Redesigning a nanobody against TusB

The target is the sulfur transfer complex subunit TusB from Pasteurellaceae.

Target sequence: MLYTFSQAVYDKNELNRYFQYMNEDDAVVLWQDGVLLAIKETDLLAESKAPIYVLDTDVQARGLVDLINDNWLISSDDLTELTNEVTPQFAL

Starting nanobody, numbered sequentially along the chain: QVQLVESGGGLVQAGGSLRLSCAASGSISRIYVMGWYRQAPGKQREVVATSWTERVTNYADSVKGRFTISRDNDKNTVDLQMNNLKPEDTADYYCRARIELRSGEEYVYWGQGTQVTVSS

The two are predicted to dock like this:
């Protein structure tokens, strides 16, 4: 399953529950304001079983390039490929 | 009905390079995520690098910039180019893939592993 997070703030219990259900065959995309989770939720993301991806243009637009793990950055083209290969999608 | 076979492990001096290869064979309809894991003696198995597509990849922080995963969907292979190897890279390296069979069923498969030893 592809989990896409577009908001800077989520209910903490709900967020913990999503990450608890994830496994190595899932993937996480942080985009739009969701890129802020990469700095607000560092412990949760560090423990994630699913790989974490963060859209580079949304990071750049918010001046966050120096604060975000460079390993996680993907382009818009990469995001398009990921959405075609990982199914189903769960937009949050 | 699916087999993952790793190759390319061995003994190498620190600063050296190795290329691991994993080939998937059998009754395969589609391969989803494919990648490399490693397990050092007395440690938990950890992700090294994964590939969702030929472009969308993920790396452990400890190997970023030194290791490159590459995937060939025509050959059903995933390779790991390991450069600037360090003694802490010493481990058994395992290929893993989520594979849809021609029957339509999906399973996770593991290879048997290949040993990498980096001497100082």
């Amino acid at each position: 399953m592809l989990y896409t997070f577009s908001q800077a703030v989520y209910d903490k219990n709900e967020l913990n529950r999503y990450f608890q259900y994830m496994n190595e065959d899932d993937a996480v995309v942080l985009w739009q304001d969701g890129v802020l989770l990469a700095i607000k939720e560092t412990d949760l993301l560090a423990e994630s079983k699913a790989p974490i991806y963060v859209l580079d243009t949304d990071v750049q637009a918010r001046g966050l390039v120096d604060l975000i793990n460079d390993n996680w950055l993907i382009s818009s083209d990469d995001l398009t490929e990921l959405t075609n290969e990982v199914t189903p999608q769960f937009a949050l | 009905q699916v087999q993952l076979v790793e190759s390319g492990g061995g003994l190498v001096q620190a600063g050296g390079s190795l290329r691991l290869s994993c080939a998937a064979s059998g009754s395969i309809s589609r391969i989803y995520v494919m990648g490399w894991y490693r397990q050092a003696p007395g440690k938990q198995r950890e992700v090294v690098a994964t590939s969702w597509t030929e472009r969308v990849t993920n790396y452990a922080d400890s190997v970023k910039g030194r290791f490159t995963i590459s995937r060939d969907n025509d050959k059903n292979t995933v390779d790991l180019q390991m450069n600037n190897l360090k003694p802490e890279d010493t481990a058994d390296y395992y290929c893993r893939a989520r594979i849809e069979l021609r029957s339509g069923e999906e399973y996770v498969y593991w290879g048997q592993g290949t040993q990498v030893t980096v001497s100082s």

Every structure and binding outcome here is a computed prediction, and none has been measured.

The starting nanobody is our first template. Following the introduction of lysine in place of Arg30 and asparagine in place of Arg96, predicted binding is greatly reduced. In the template, Arg30 in CDR1 forms a salt bridge with the target's Glu85, while Arg96 in CDR3 bridges to its Glu24 and Asp25. The variant has no reliable pose. Lysine keeps its positive charge and asparagine has none, which makes position 96 the likelier cause, though this pair cannot settle it.

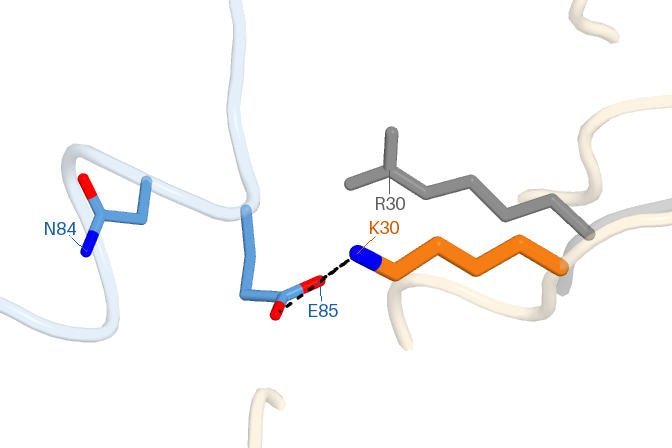
Lysine in place of Arg30 near the target's Asn84 and Glu85, with the old side chain gray, the new one orange and target residues blue. Throughout, dashed lines are the polar contacts of just the one model drawn; the text goes by what most predictions agree on, which may be fewer bonds.

If we introduce glutamine in place of Thr57 and serine in place of Val108, the model gives looser binding. Thr57 in CDR2 only grazes the target's Tyr53, and Val108 in CDR3 only grazes its Asp25. Such faint contacts do not explain why the variant cannot be placed with confidence. We keep the template.

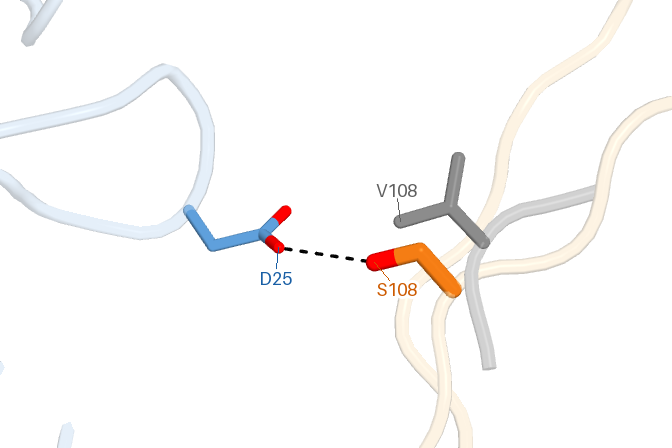
Serine in place of Val108, beside the target's Asp25.

The form with leucine in place of Arg96 is predicted to grip the target far less tightly. This time the replacement stands alone, and it is enough to leave the pose uncertain. Leucine offers bulk but no charge to the target's Glu24 and Asp25, so we can infer that this acidic loop needs a positive partner. Arg96 stays.

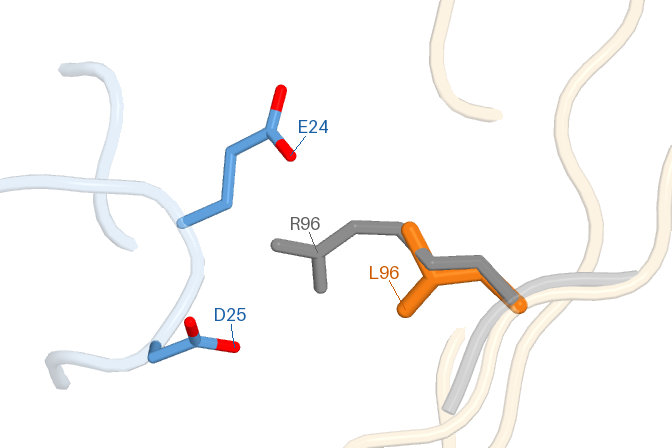
Leucine in place of Arg96, overlaid on the template's pose near the target's Glu24 and Asp25.

With glycine in place of Arg30 and arginine in place of Tyr32, predicted binding is essentially unaltered. Glycine gives up the salt bridge to the target's Glu85, but Arg32 forms one where tyrosine hardly reached. The charge seems able to serve from either CDR1 position. The binder's Val56 also loses contact with the target's Leu82. With no net gain, the template stands.

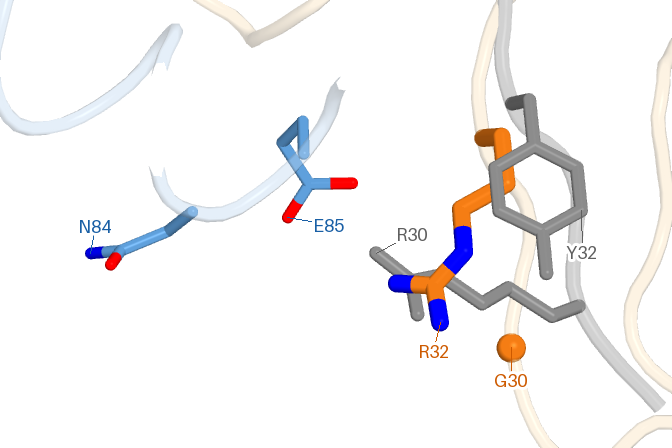
Glycine in place of Arg30 and arginine in place of Tyr32, near the target's Asn84 and Glu85.

If we put histidine in place of Asn58, we see tighter predicted binding. Asn58 in CDR2 rests against the target's Pro51 and Tyr53. Histidine keeps only the Pro51 contact, and the binder's Val56 slips away from the target's Leu82. A flat ring may sit well against proline, but the contacts alone do not account for the gain. The His58 variant becomes the template.

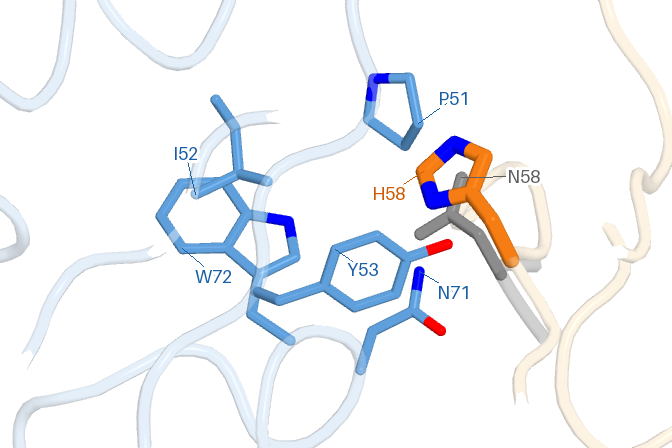
Histidine in place of Asn58, with the target's Pro51, Tyr53 and Asn71 among the residues around it.

The variant with aspartate in place of Arg55 and alanine in place of Val56 has a much weaker modelled grip. Arg55 in CDR2 forms salt bridges with Asp78 and Glu81 on a target helix, and Val56 lies against the target's Tyr53 and Asp78. Aspartate would bring negative charge to an already negative surface, while alanine would fill less space. Either could explain why no dependable pose emerges, and we keep neither.

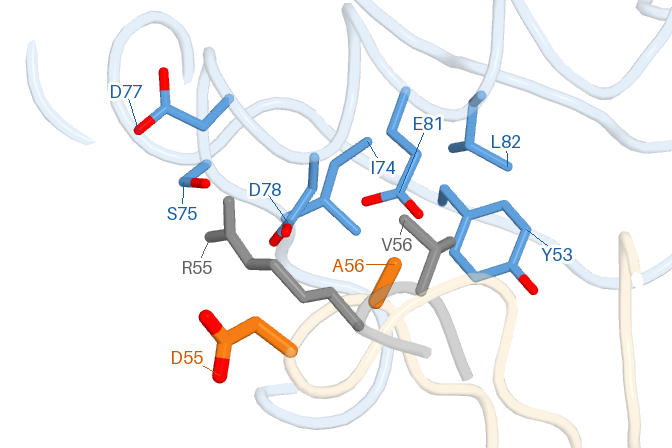
Aspartate in place of Arg55 and alanine in place of Val56, near the target's Tyr53, Asp78, Glu81 and Leu82.

After we put isoleucine in place of Arg30 and lysine in place of Arg55, computed binding is sharply reduced. The model no longer settles on a pose. Isoleucine cannot pair with the target's Glu85, and this time no arginine arrives at position 32 to compensate. Lysine remains positive, but may span the target's Asp78 and Glu81 less well than arginine's broad, forked tip. The effects cannot be separated, and both replacements are dropped.

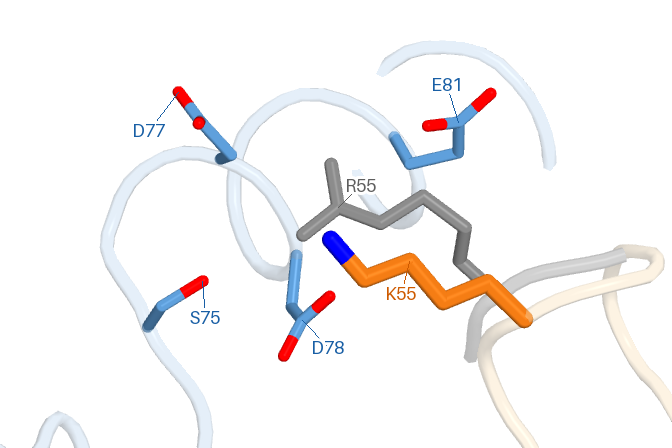
Lysine in place of Arg55, near the target's Asp77, Asp78 and Glu81.

If we introduce tyrosine in place of Arg55 and asparagine in place of Val56, we can expect much looser binding. Tyrosine removes the charge facing the target's Asp78 and Glu81, and asparagine sets a polar amide where valine's methyl groups meet the target's Tyr53 ring. Both are plausible reasons for the uncertain pose. The template is unchanged.

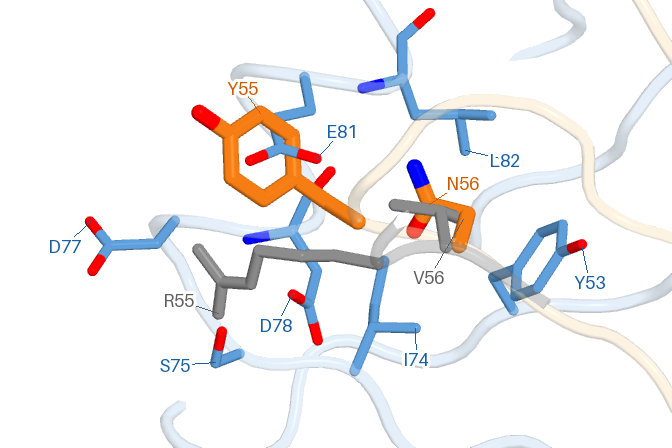
Tyrosine in place of Arg55 and asparagine in place of Val56, overlaid on the template's pose near the target's Tyr53, Asp78 and Glu81.

The form carrying serine in place of Val56 and proline in place of Arg96 is predicted to hold the target far less tightly. It too lacks a trustworthy pose. In the current template Arg96 bridges to the target's Asp25, and proline would remove that charge while constraining the backbone. Since replacing Arg96 alone was so costly earlier, we learn little about serine, and neither is retained.

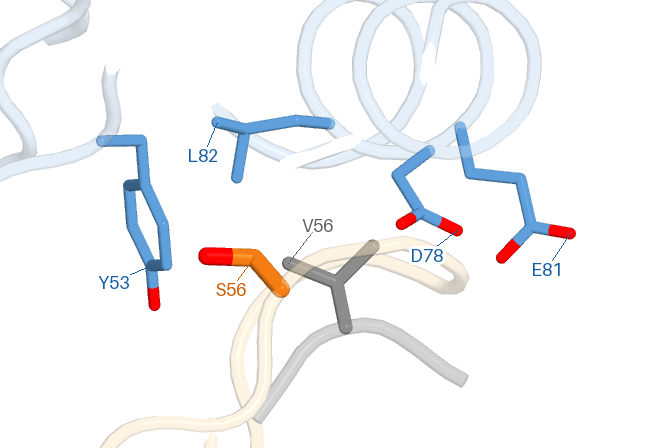
Serine in place of Val56, overlaid on the template's pose among the target's Tyr53, Asp78, Glu81 and Leu82.

Following a change to tyrosine in place of Val33 and asparagine in place of Arg96, predicted binding falls steeply. Val33 in CDR1 touches the target's Asp25, the same residue that Arg96 pairs with. A large ring might crowd that spot, but the missing charge could be enough to explain why the variant finds no clear pose. We keep the template.

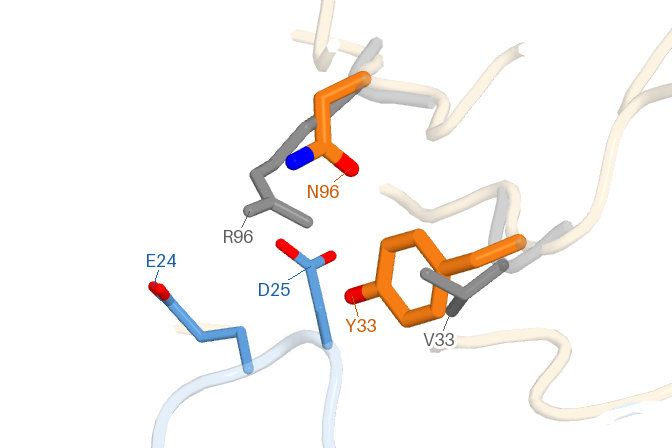
Tyrosine in place of Val33 and asparagine in place of Arg96, overlaid on the template's pose by the target's Glu24 and Asp25.

If we try tryptophan in place of Val56 with asparagine in place of Arg96, the prediction is much looser binding. Again the pose is unresolved. Tryptophan may be too large for valine's spot against the target's Tyr53 and Asp78, but the loss of the Arg96 salt bridge masks its effect. Both replacements are set aside.

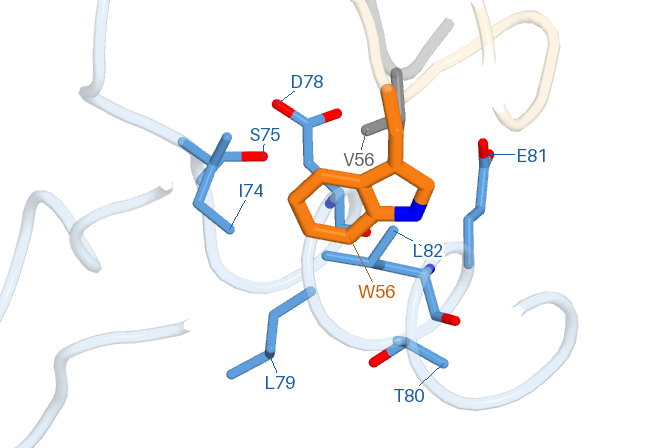
Tryptophan in place of Val56, overlaid on the template's pose near the target's Asp78, Glu81 and Leu82.

The form with tyrosine in place of Arg55 and tryptophan in place of Thr57 grips the target far less tightly in the model. Here the new contacts can be inspected. Tyr55 only brushes the target's Asp78 and Glu81, so both salt bridges are gone, and Trp57 makes as little of the target's Tyr53 as threonine did. The lost bridges are the likeliest cause, although position 57 changes too. The template stays.

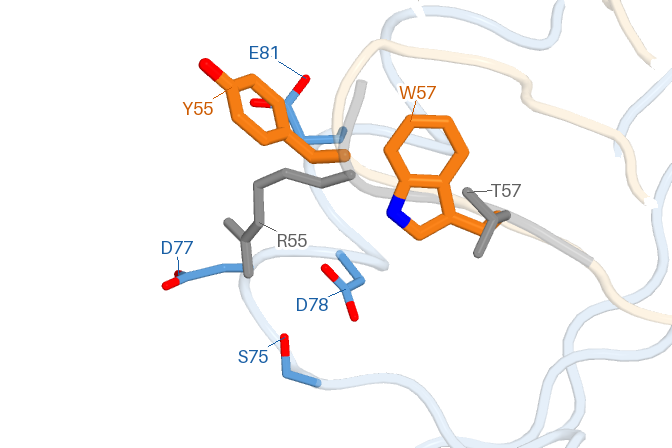
Tyrosine in place of Arg55 and tryptophan in place of Thr57, with the target's Asp77, Asp78 and Glu81.

With arginine in place of Tyr32 and leucine in place of Val33, predicted binding is enhanced. Arg32 turns a marginal contact with the target's Glu85 into a salt bridge and a hydrogen bond to its backbone, and this time Arg30 is still present. Leu33 only skims the target's Glu24 and Asp25, where valine sat against Asp25, but the binder's Arg96 regains its bridge to Glu24. Better charge pairing plausibly explains the gain, though neither replacement can claim it alone. Both enter the template.

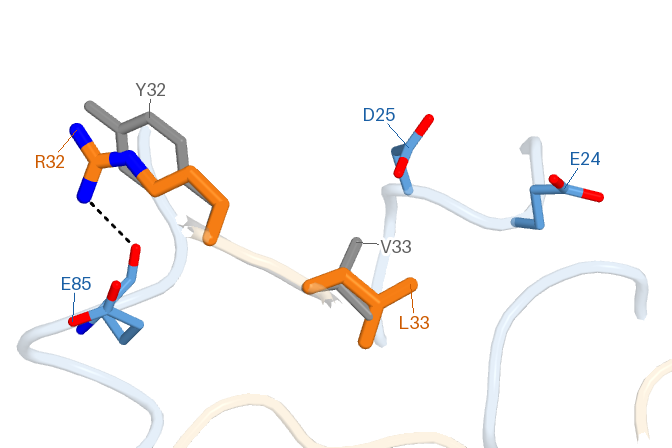
Arginine in place of Tyr32 and leucine in place of Val33, with the target's Glu24, Asp25 and Glu85.

If we introduce isoleucine in place of Leu33 and serine in place of Thr53, predicted binding holds about steady. Isoleucine stays at the fringe of the interface, as leucine does. Serine keeps the hydroxyl of this CDR2 threonine, along with its hydrogen bond to the target's Glu81. Elsewhere, the binder's Arg32 and Arg96 lose their bridges to Glu85 and Glu24, while its Arg55 settles against Asp78 and its Asp61 hydrogen bonds to Asn69. These shifts may roughly cancel, and we keep the template.

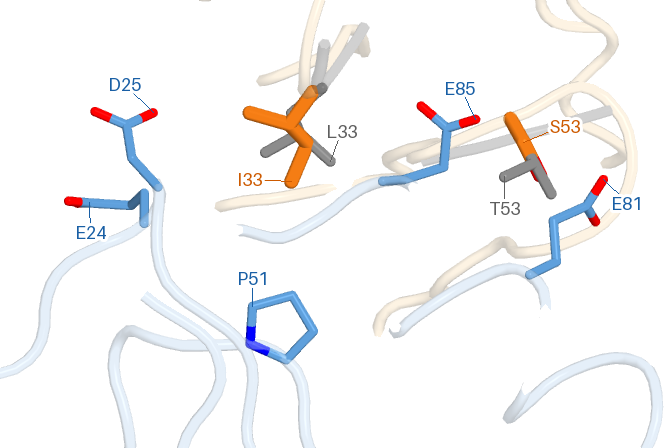
Isoleucine in place of Leu33 and serine in place of Thr53, with the target's Glu24, Asp25, Pro51, Glu81 and Glu85.

The form with tyrosine in place of Trp52 is expected to grip the target about as tightly. Trp52 in CDR2 spreads across the target's Asp25, Ala27, Tyr53, Leu82 and Val86. The smaller ring keeps Asp25 and Val86, picks up Pro51, and adds a hydrogen bond to the backbone of the target's Glu24. The binder's Arg32 meanwhile trades its Glu85 contacts for a bond to the target's Asn84 backbone. Either aromatic seems to suit this partly nonpolar patch, and Trp52 remains.

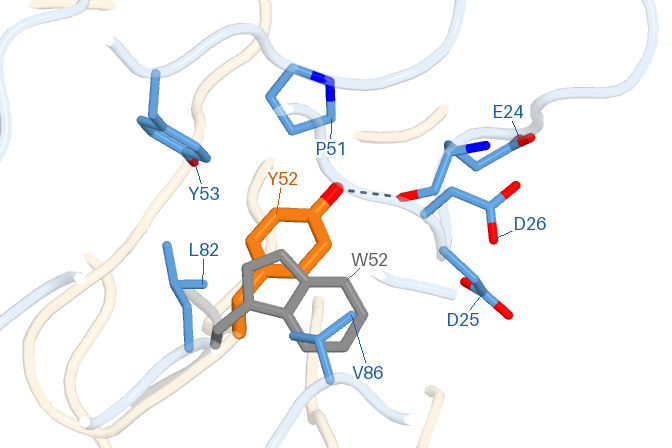
Tyrosine in place of Trp52, among target residues including Glu24, Asp25, Pro51, Tyr53, Leu82 and Val86.

Following the introduction of lysine in place of Arg98, computed binding is little changed. Lysine still lies against the target's Asp25 but no longer forms the salt bridge that this CDR3 arginine makes. That bridge appears dispensable, perhaps because Arg96 already pairs with Asp25 and lysine keeps a positive charge nearby. Arg98 stays in the template.

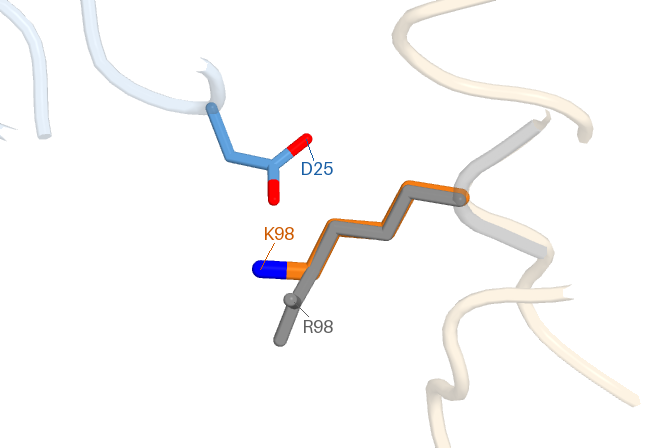
Lysine in place of Arg98, beside the target's Asp25.

If we put asparagine in place of Arg32 and isoleucine in place of Thr53, the model shows tighter binding. Asn32 makes no lasting target contact, and both Arg32's and Arg30's salt bridges to the target's Glu85 disappear. Ile53 lacks threonine's hydroxyl bond to Glu81, and instead lies against Glu85 and makes a backbone hydrogen bond with it. The binder's Glu54 gains a backbone bond to Glu81, despite their like charges, and Trp52 leaves the target's Asp25 and Ala27 while gaining a hydrogen bond to its Tyr53. CDR2 appears to reseat against the helix, which may outweigh the lost bridges, although we cannot credit either replacement alone. Both are carried forward.

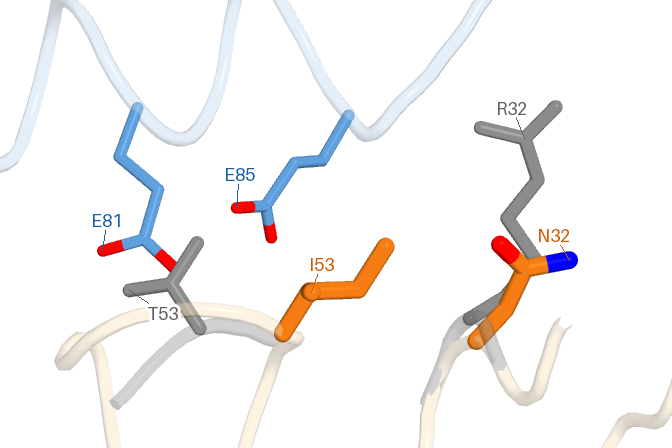
Asparagine in place of Arg32 and isoleucine in place of Thr53, with the target's Glu81 and Glu85.

This variant is the best overall. It differs from the start by Asn32, Leu33, Ile53 and His58, has a confidently modelled interface, and is predicted to bind far better.

Final nanobody: QVQLVESGGGLVQAGGSLRLSCAASGSISRINLMGWYRQAPGKQREVVATSWIERVTHYADSVKGRFTISRDNDKNTVDLQMNNLKPEDTADYYCRARIELRSGEEYVYWGQGTQVTVSS

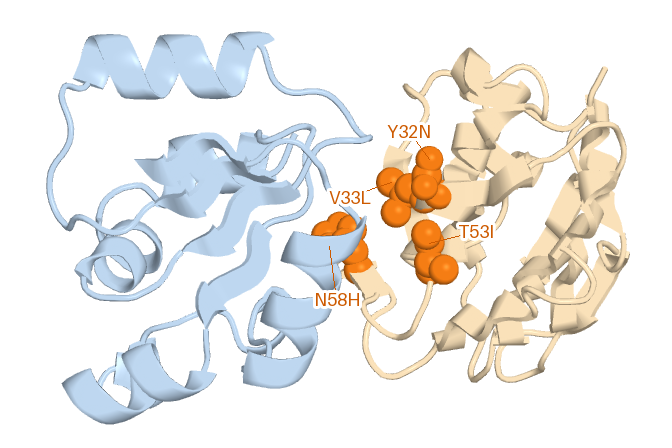
The final complex, with the target pale blue, the binder pale orange and the side chains that differ from the start as orange spheres.

The predictions favor a binder that meets two acidic regions of TusB with positive charge. Arg96, facing the target's Asp25 loop, has the clearest support, since replacing it alone is very costly. Arg55, facing the helix at Asp78 and Glu81, also looks important: every variant lacking it fares far worse, even with lysine, though each carries a second replacement. Position 98 accepts lysine as well as arginine, and a salt bridge to the target's Glu85 is not essential.

CDR2 carries most of the remaining interface. The predictions favor an aromatic ring at position 52 over the target's Leu82 and Val86, histidine at 58 against its Pro51, and isoleucine at 53 against its Glu85, at least alongside Asn32. Compact, nonpolar Val56 fits among the target's Tyr53, Asp78, Glu81 and Leu82 and is the safest choice there, although it is never replaced alone. Backbone hydrogen bonds from binder positions 53 to 57 and 59 tie this stretch to the target, and framework residues Asp61 and Lys64 add contacts around its Asn71. What the predictions most discourage is an uncharged side chain at position 96, or a neutral or acidic one at 55.